# Antibody Fv substitutions against a Cro/C1-type HTH DNA-binding domain-containing protein

The target is a Cro/C1-type HTH DNA-binding domain-containing protein, or one domain of it: MGDLNRKICDYVATEWIGETQAKTEFALNHNIDEKTARRIYNDKNYTITLYTLNKICEARNIKLSEFFKLLDL

The starting Fv, numbered sequentially along each chain: VH: QVQLLQSGAELVRPGSSVKISCKASGYTFTDYVIHWVKQRPGQGLEWIGQIFPRRDSTHYNGNFRDKATLTADKSSSTAYMHLSSLTSEDSAVYFCARRADGGKAFKYWGQGTLVTVSA VL: DIQMTQSPASLSVSVGETVTITCRASENIQKKLIWYQQKQGKSPQLLVYAVSNLADGVPSRFSGSGSGTQYSLKINSLQSEDFGSYYCQHSYAYPRTFGAGTKLEIK

Predicted structure:
């Protein structure tokens, strides 16, 4: 399950957070704490919760089920 | 000023391998994805894949999954592409590129590295 | 994979003419469309991003348009420095893909 968590966090960090220069802006726009955004971006060992992932997906107008299809899971 | 400086041309034999470097300067290396692009002589552009140095995250075009390996050395701000099991189809110019400060367009390009695979 | 069908493959035109290059995506790419110019022996250069935004230093005779699956690059009053190759690219999904290119030759 660490592999799944790593894949989720890698995707969010690379394709979504990596588009912005300001992690505070990402956090605000996705209804999560700035600390959480920075941990996803920087901490390879950060474990994301389903609650947090769902908030990010909702802000991007994508269902959680569709997000997992993007990871080919 | 953002600069991507690639290693020099390579003349190699079929079946061998090559490692191309892309040294970045003028920005925070770990904050930007490095993309790799192939261009065969007289032909178009093909995206090989990308590496995000902060997380060592890679994504490959499926056509290159068994051909290319992308790595990054954060201490030297250098990205690398290793190409294996070379054939004549791998003879090309290879570019590294970085996105603009906003969005995903490739604003900054290396000068290209010519790889020639010759029997 | 999203295929980018670019046309024409080549075009021979005179200075002062107006040129339109088209790029069709195999699926809706939601305006994540980029154009590059590449002169012989050089690296590609960013020309247009997000369909219609000109990169720094790009003359106003260039314009981009489109949505959904259909996009165009227009060059009004072609100049001699405009010859070279033009590529569209989408940034919508993995893998990133380019059109096959349009070689613009001055007649």
């Amino acid at each position: 399950m660490g592999d799944l968590n790593r894949k989720i966090c890698d995707y969010v960090a690379t394709e979504w957070i990596g588009e912005t220069q300001a992690k505070t802006e990402f956090a605000l726009n996705h209804n999560i704490d700035e600390k959480t955004a920075r941990r996803i971006y920087n901490d390879k060992n950060y474990t994301i919760t389903l609650y947090t992932l769902n908030k990010i997906c909702e802000a991007r107008n994508i269902k959680l089920s569709e997000f997992f299809k993007l990871l080919d899971l | 000023q953002v600069q991507l400086l690639q290693s020099g041309a390579e003349l190699v034999r079929p079946g061998s391998s090559v490692k191309i470097s892309c040294k970045a300067s003028g920005y925070t290396f770990t904050d930007y994805v490095i993309h790799w692009v192939k261009q065969r002589p007289g032909q178009g552009l093909e995206w090989i894949g990308q590496i995000f140095p902060r997380r060592d995250s890679t994504h490959y075009n499926g056509n290159f999954r068994d051909k290319a390996t992308l790595t990054a050395d954060k201490s030297s701000s250098t990205a690398y592409m290793h190409l294996s099991s070379l054939t004549s189809e791998d003879s090309a110019v290879y570019f590294c590129a970085r996105r603009a400060d906003g969005g995903k367009a490739f604003k900054y390009w290396g000068q290209g590295t010519l790889v020639t695979v010759s029997a | 994979d999203i295929q980018m069908t670019q046309s024409p493959a080549s075009l021979s035109v005179s200075v002062g003419e107006t040129v339109t290059i088209t790029c069709r995506a195999s699926e809706n790419i939601q305006k994540k469309l980029i154009w590059y110019q590449q002169k012989q022996g050089k690296s590609p250069q960013l020309l247009v991003y997000a369909v219609s935004n000109l990169a720094d230093g790009v003359p106003s005779r260039f314009s981009g348009s489109g949505s959904g699956t259909q996009y165009s690059l227009k060059i009004n009053s072609l100049q001699s420095e405009d010859f070279g190759s033009y590529y569209c690219q989408h940034s919508y999904a993995y893998p990133r893909t380019f059109g096959a290119g349009t070689k613009l030759e001055i007649k």

All structures and outcomes here are computed predictions, not measurements.

## Heavy R55T and light R96E

Heavy R55 forms a salt bridge with target D10 and touches target R6, C9, A13 and I40, while light R96 pairs with target E15. The candidate shows a large loss in predicted affinity and is dropped. No reliable complex emerges; threonine probably cannot replace the arginine's reach and charge, and glutamate may repel E15.

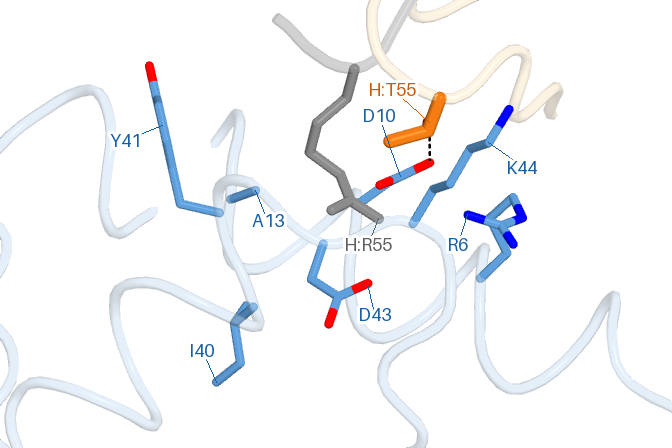
Heavy R55T near target R6, D10 and I40, with the old side chain gray, the new one orange and target residues blue. The close-ups each come from a single predicted structure, whose polar contacts are dashed; the text goes by what most predictions agree on, which may be fewer bonds.

## Heavy Q50L and heavy K104F

Heavy Q50 hydrogen-bonds to target E15, and heavy K104 forms salt bridges with target E15 and E19. What the pair does is sharply reduce predicted binding, so the starting design stays. The Fv's placement becomes uncertain, plausibly because hydrophobic side chains leave these acids without polar partners.

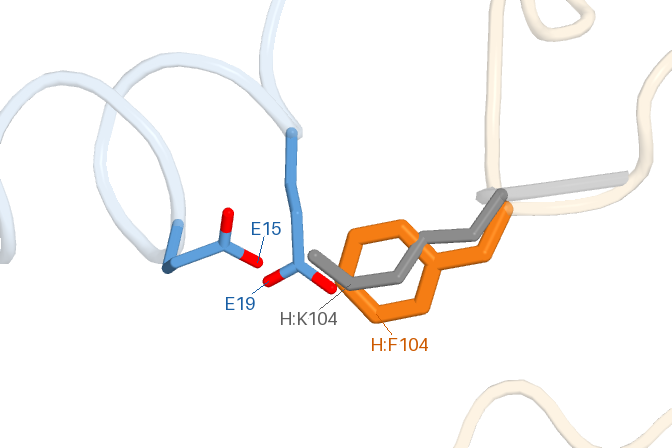
Heavy K104F, laid onto the earlier pose, beside target E15 and E19.

## Heavy R55Y

Tyrosine replaces the arginine that pairs with target D10 and bonds to the target I40 backbone. With it, the Fv is expected to grip far worse, and the substitution is discarded. No binding position is clear, which suggests that bulk cannot stand in for a flexible, positive side chain.

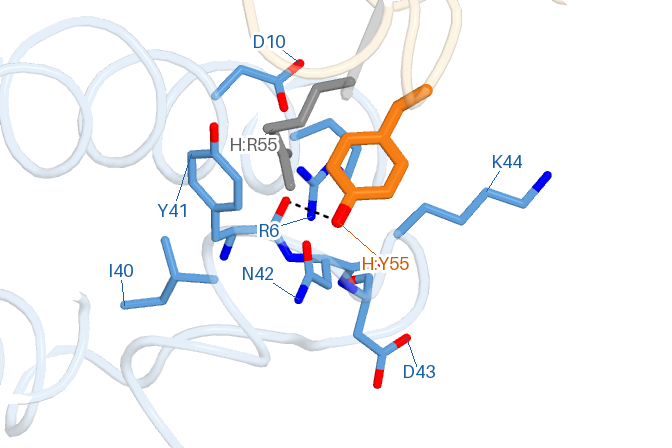
Heavy R55Y among target R6, D10, I40 and Y41.

## Heavy D31F and heavy F52L

Heavy D31 hydrogen-bonds to target Y41, and heavy F52 rests against target A13, T14 and Y41. Predicted affinity falls steeply, and neither substitution is kept. The modelled complex is unreliable; losing the hydrogen bond, the ring at heavy 52 or both could be responsible.

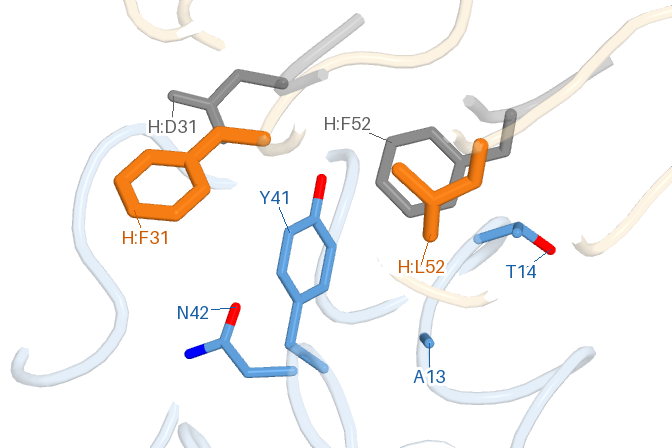
Heavy F52L and D31F with target A13, T14, Y41 and N42.

## Light Y94T

Light Y94 lies against target Y11 and E15 and hydrogen-bonds to the latter. Threonine greatly weakens predicted binding, so tyrosine stays. The candidate finds no convincing fit, perhaps because a short side chain cannot cover the same surface.

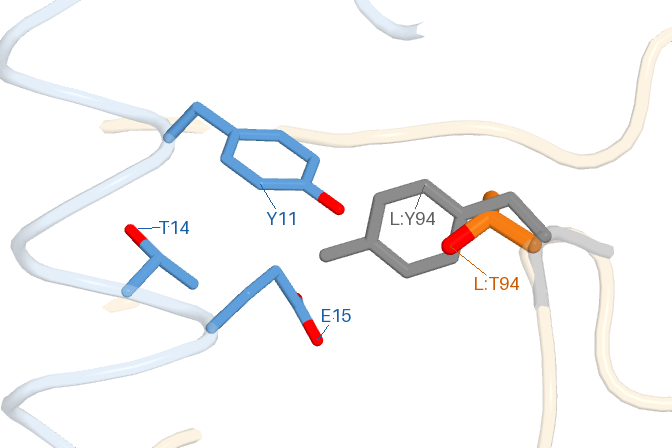
Light Y94T, laid onto the earlier pose, with target Y11, T14 and E15.

## Heavy G103S and light K32Y

Heavy G103 only grazes target E19, and light K32 has no lasting contact. With both substitutions, the Fv is predicted to grip better and becomes the best design so far. The heavy S103 backbone hydrogen-bonds to E19, light Y32 brushes target R60, and heavy D31 gains contact with target Q21. These added contacts may help, though neither substitution can be credited alone.

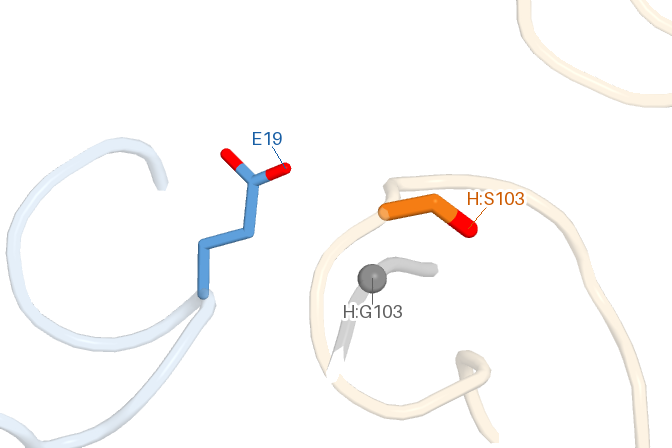
Heavy G103S beside target E19.

## Light Y94M

Light Y94 now touches target Y11, E15, L71 and D72, and its backbone bonds to that of target L70. Methionine brings a loss in predicted affinity and is not kept. It retains the backbone bond and packing on Y11 and E15, but loses L71, D72 and the E15 hydrogen bond. A flexible chain probably fills this site less well than a ring.

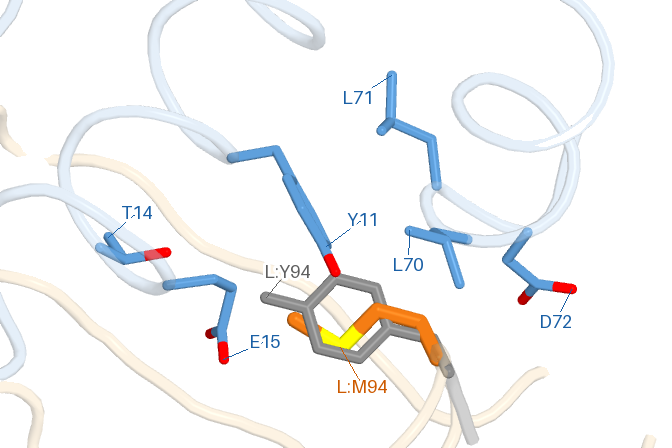
Light Y94M among target Y11, E15, L70 and L71.

## Heavy R55Y and light E27D

Heavy R55 and light E27 form salt bridges with target D10 and K69, respectively. The substitutions cut predicted binding sharply and are dropped. Heavy Y55 contacts target Y41 and K44 instead, while the shorter light D27 has no stable partner. Both bridges vanish, and the earlier result for heavy R55Y suggests that it could suffice for the loss.

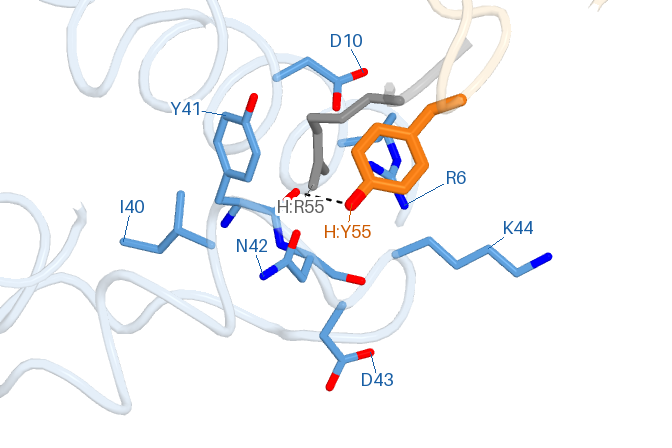
Heavy R55Y with target D10, Y41 and K44.

## Heavy R54H

Heavy R54 leans on target Y41 and hydrogen-bonds to target N42. With histidine, the modelled grip improves, and the substitution is carried forward. Both contacts persist, and heavy H54 and R55 each gain a hydrogen bond to the Y41 backbone. The compact ring may seat the loop better, although heavy D31 loses its bonds to target Q21 and Y41.

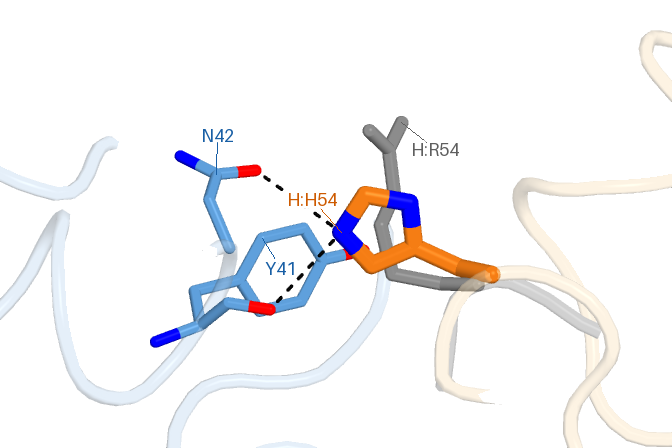
Heavy R54H beside target Y41 and N42.

## Heavy Y32R and heavy S57P

Heavy Y32 has no regular partner, and heavy S57 sits against target D10. Predicted affinity is essentially unchanged, so the best design so far stands. Heavy R32 just reaches target G18, and proline keeps the D10 contact. Gains and losses elsewhere may cancel.

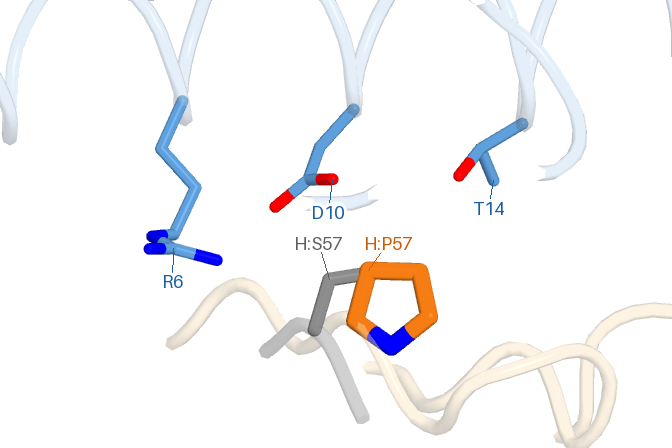
Heavy S57P near target R6, D10 and T14.

## Light Q30R and light R96Q

Light Q30 makes no consistent contact, while light R96 forms a salt bridge with target E15. What this pair does is boost predicted binding, and both substitutions are kept. Light R30 pairs with target E66 and bonds to the target N61 backbone, while light Q96 disengages. The new contacts may outweigh the lost bridge, since E15 still has heavy K104 as a partner.

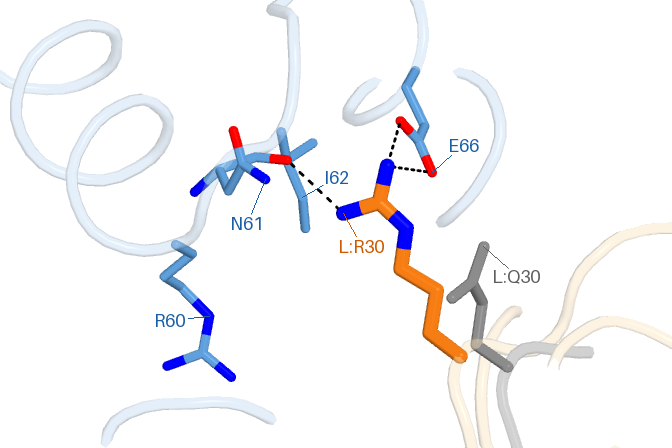
Light Q30R with target R60, N61, I62 and E66.

## Light Y94F

Light Y94 packs against target Y11, E15 and L71 and hydrogen-bonds to E15. With phenylalanine, the Fv is expected to grip better, making it the best design so far. The packing survives without the hydroxyl's bond, and heavy V33 and Q50 gain contacts with target T14. The ring appears to be what this site needs.

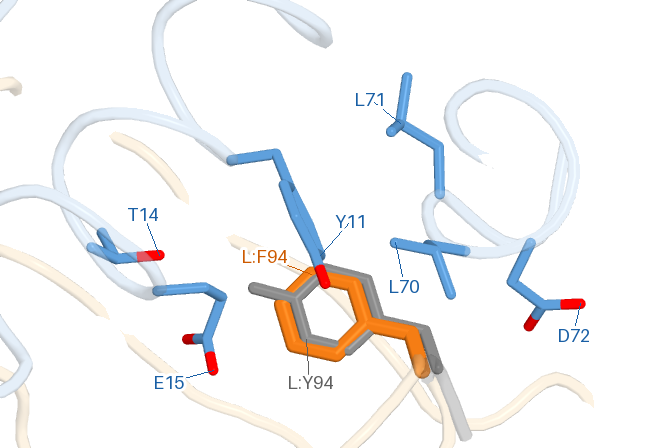
Light Y94F among target Y11, T14, E15 and L71.

## Heavy D56Y and heavy K104Y

Heavy D56 bonds through its backbone to target R6 and pairs with target K44; heavy K104 pairs with target E15 and touches target E19. The candidate shows a large loss in computed affinity and is set aside. It has no dependable placement, plausibly because both charge pairs are removed.

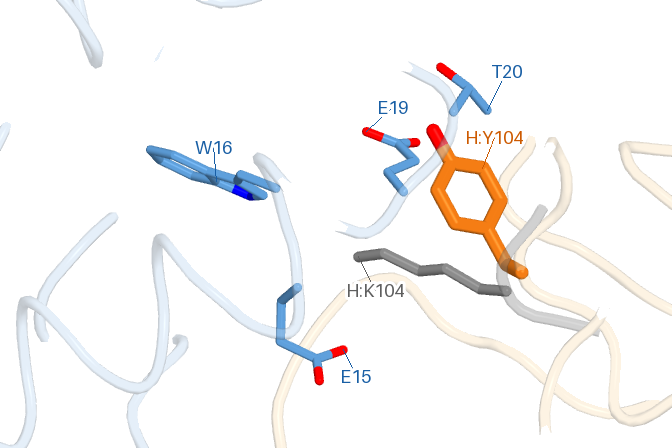
Heavy K104Y, laid onto the earlier pose, near target E15, W16 and E19.

## Light R30Q and light P95S

Light R30 engages target E66 and the backbones of target R60 and N61, and light P95 rests on target D72. The substitutions leave predicted binding about as it was and are not adopted. Glutamine loses the arginine's contacts, while light S95 and heavy H59 hydrogen-bond to D72, possibly compensating.

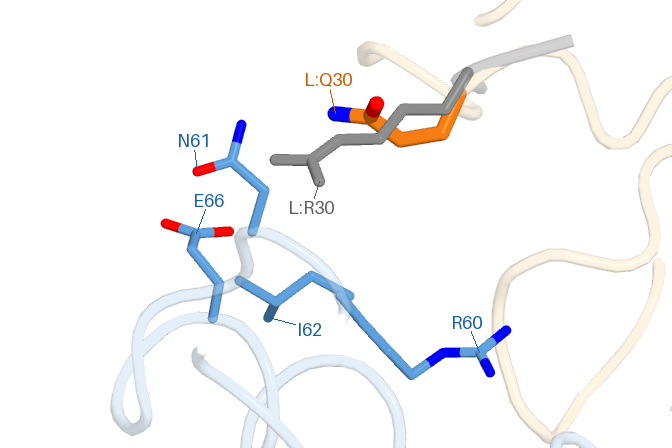
Light R30Q beside target R60, N61 and E66.

## Light F94S

Light F94 fits against target Y11, E15 and L71. With serine, the predicted grip is far worse, so phenylalanine stays. Only the backbone bond to target L70 remains at this position, again pointing to the value of aromatic packing.

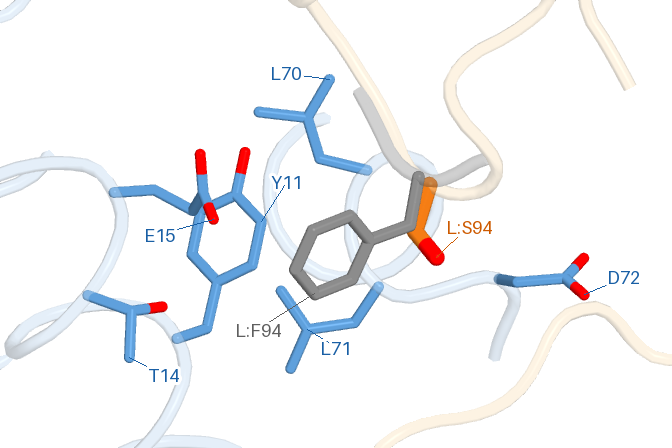
Light F94S among target Y11, E15, L70 and L71.

## Light A93E

Light A93 touches target L70. Glutamate gives a loss in predicted affinity and is dropped. It keeps that contact and adds a salt bridge to target K69, but light P95 loses touch with target D72. An extra charge beside a leucine may cost more than the bridge returns.

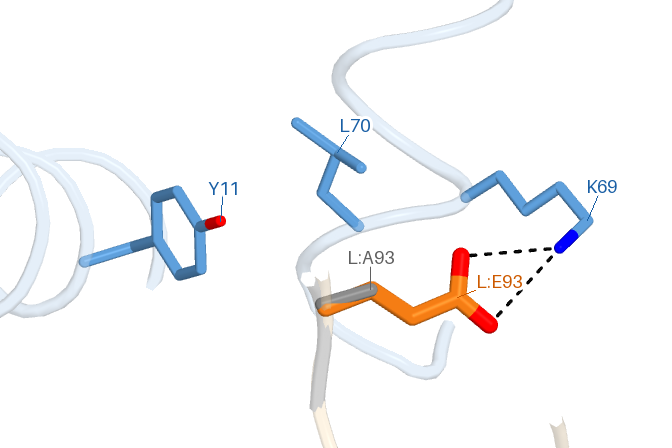
Light A93E near target Y11, K69 and L70.

## Heavy S57N

Heavy S57 lies against target D10. Asparagine greatly reduces predicted binding, and serine is retained. The D10 contact persists, while heavy D56 loses its bridge to target K44 and light Y32 parts from target E19. The local contacts do not explain so large a drop.

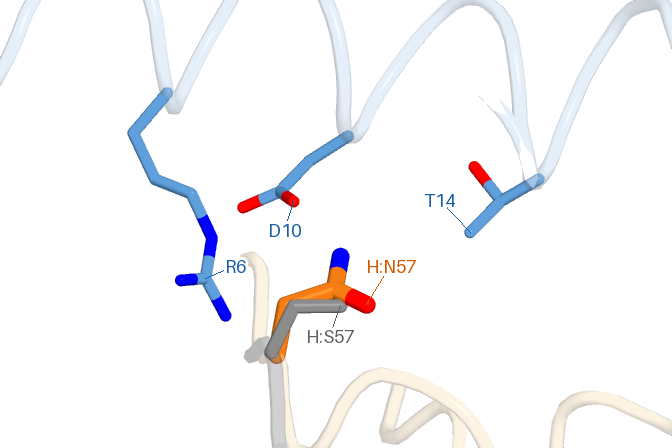
Heavy S57N with target R6, D10 and T14.

## Heavy R55S and heavy H59R

Heavy R55 contacts target R6, C9, D10, I40 and K44, whereas heavy H59 only skims target L71 and D72. With these substitutions, the Fv is modelled to grip far worse, and neither is kept. Heavy S55 makes just a hydrogen bond to D10, heavy R59 bonds to the L71 backbone, and heavy F52 and H54 stop packing against target Y41. Losing R55 is the likelier cause, though it is not isolated here.

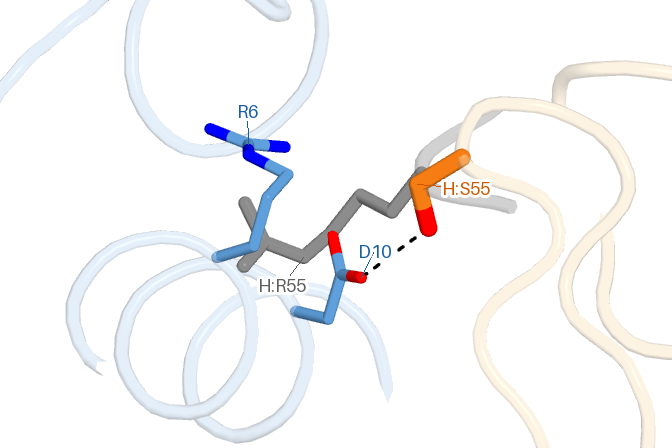
Heavy R55S near target R6 and D10, with the old binder laid onto the new pose.

## The resulting design

The best design overall carries heavy R54H and G103S with light Q30R, K32Y, Y94F and R96Q. Its interface is confidently modelled, and it is predicted to bind far better than the start.

Its sequence: VH: QVQLLQSGAELVRPGSSVKISCKASGYTFTDYVIHWVKQRPGQGLEWIGQIFPHRDSTHYNGNFRDKATLTADKSSSTAYMHLSSLTSEDSAVYFCARRADGSKAFKYWGQGTLVTVSA VL: DIQMTQSPASLSVSVGETVTITCRASENIRKYLIWYQQKQGKSPQLLVYAVSNLADGVPSRFSGSGSGTQYSLKINSLQSEDFGSYYCQHSYAFPQTFGAGTKLEIK

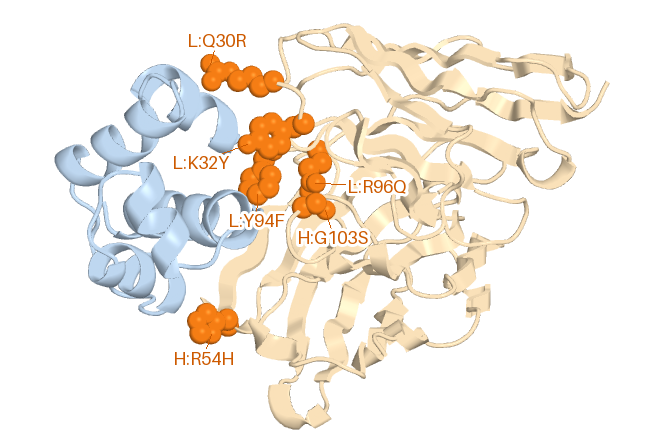
The final complex, with the target pale blue, the Fv pale orange and side chains that differ from the start as orange spheres.

## What the target wants

The predictions favor an aromatic ring at light 94, against target Y11, E15 and L71. Phenylalanine does better than tyrosine, methionine does worse, and small polar residues do far worse. They also favor arginine at heavy 55, reaching target D10 and the I40 backbone, and histidine at heavy 54, beside target Y41 and N42.

Paired substitutions give less certain support to lysine at heavy 104 near target E15 and E19, aspartate at heavy 56 near target K44, and phenylalanine at heavy 52 on target T14 and Y41. The same caution applies to heavy S103 with light Y32 around target E19, and to light R30 at target E66, which arrives together with light Q96.

The predictions argue against trading the charged heavy-chain anchors for aromatic or short residues, and against heavy N57 or light E93. Polar contacts alone are a poor guide: predicted binding improves when light 94 gives up a hydrogen bond and worsens when light 93 gains a salt bridge.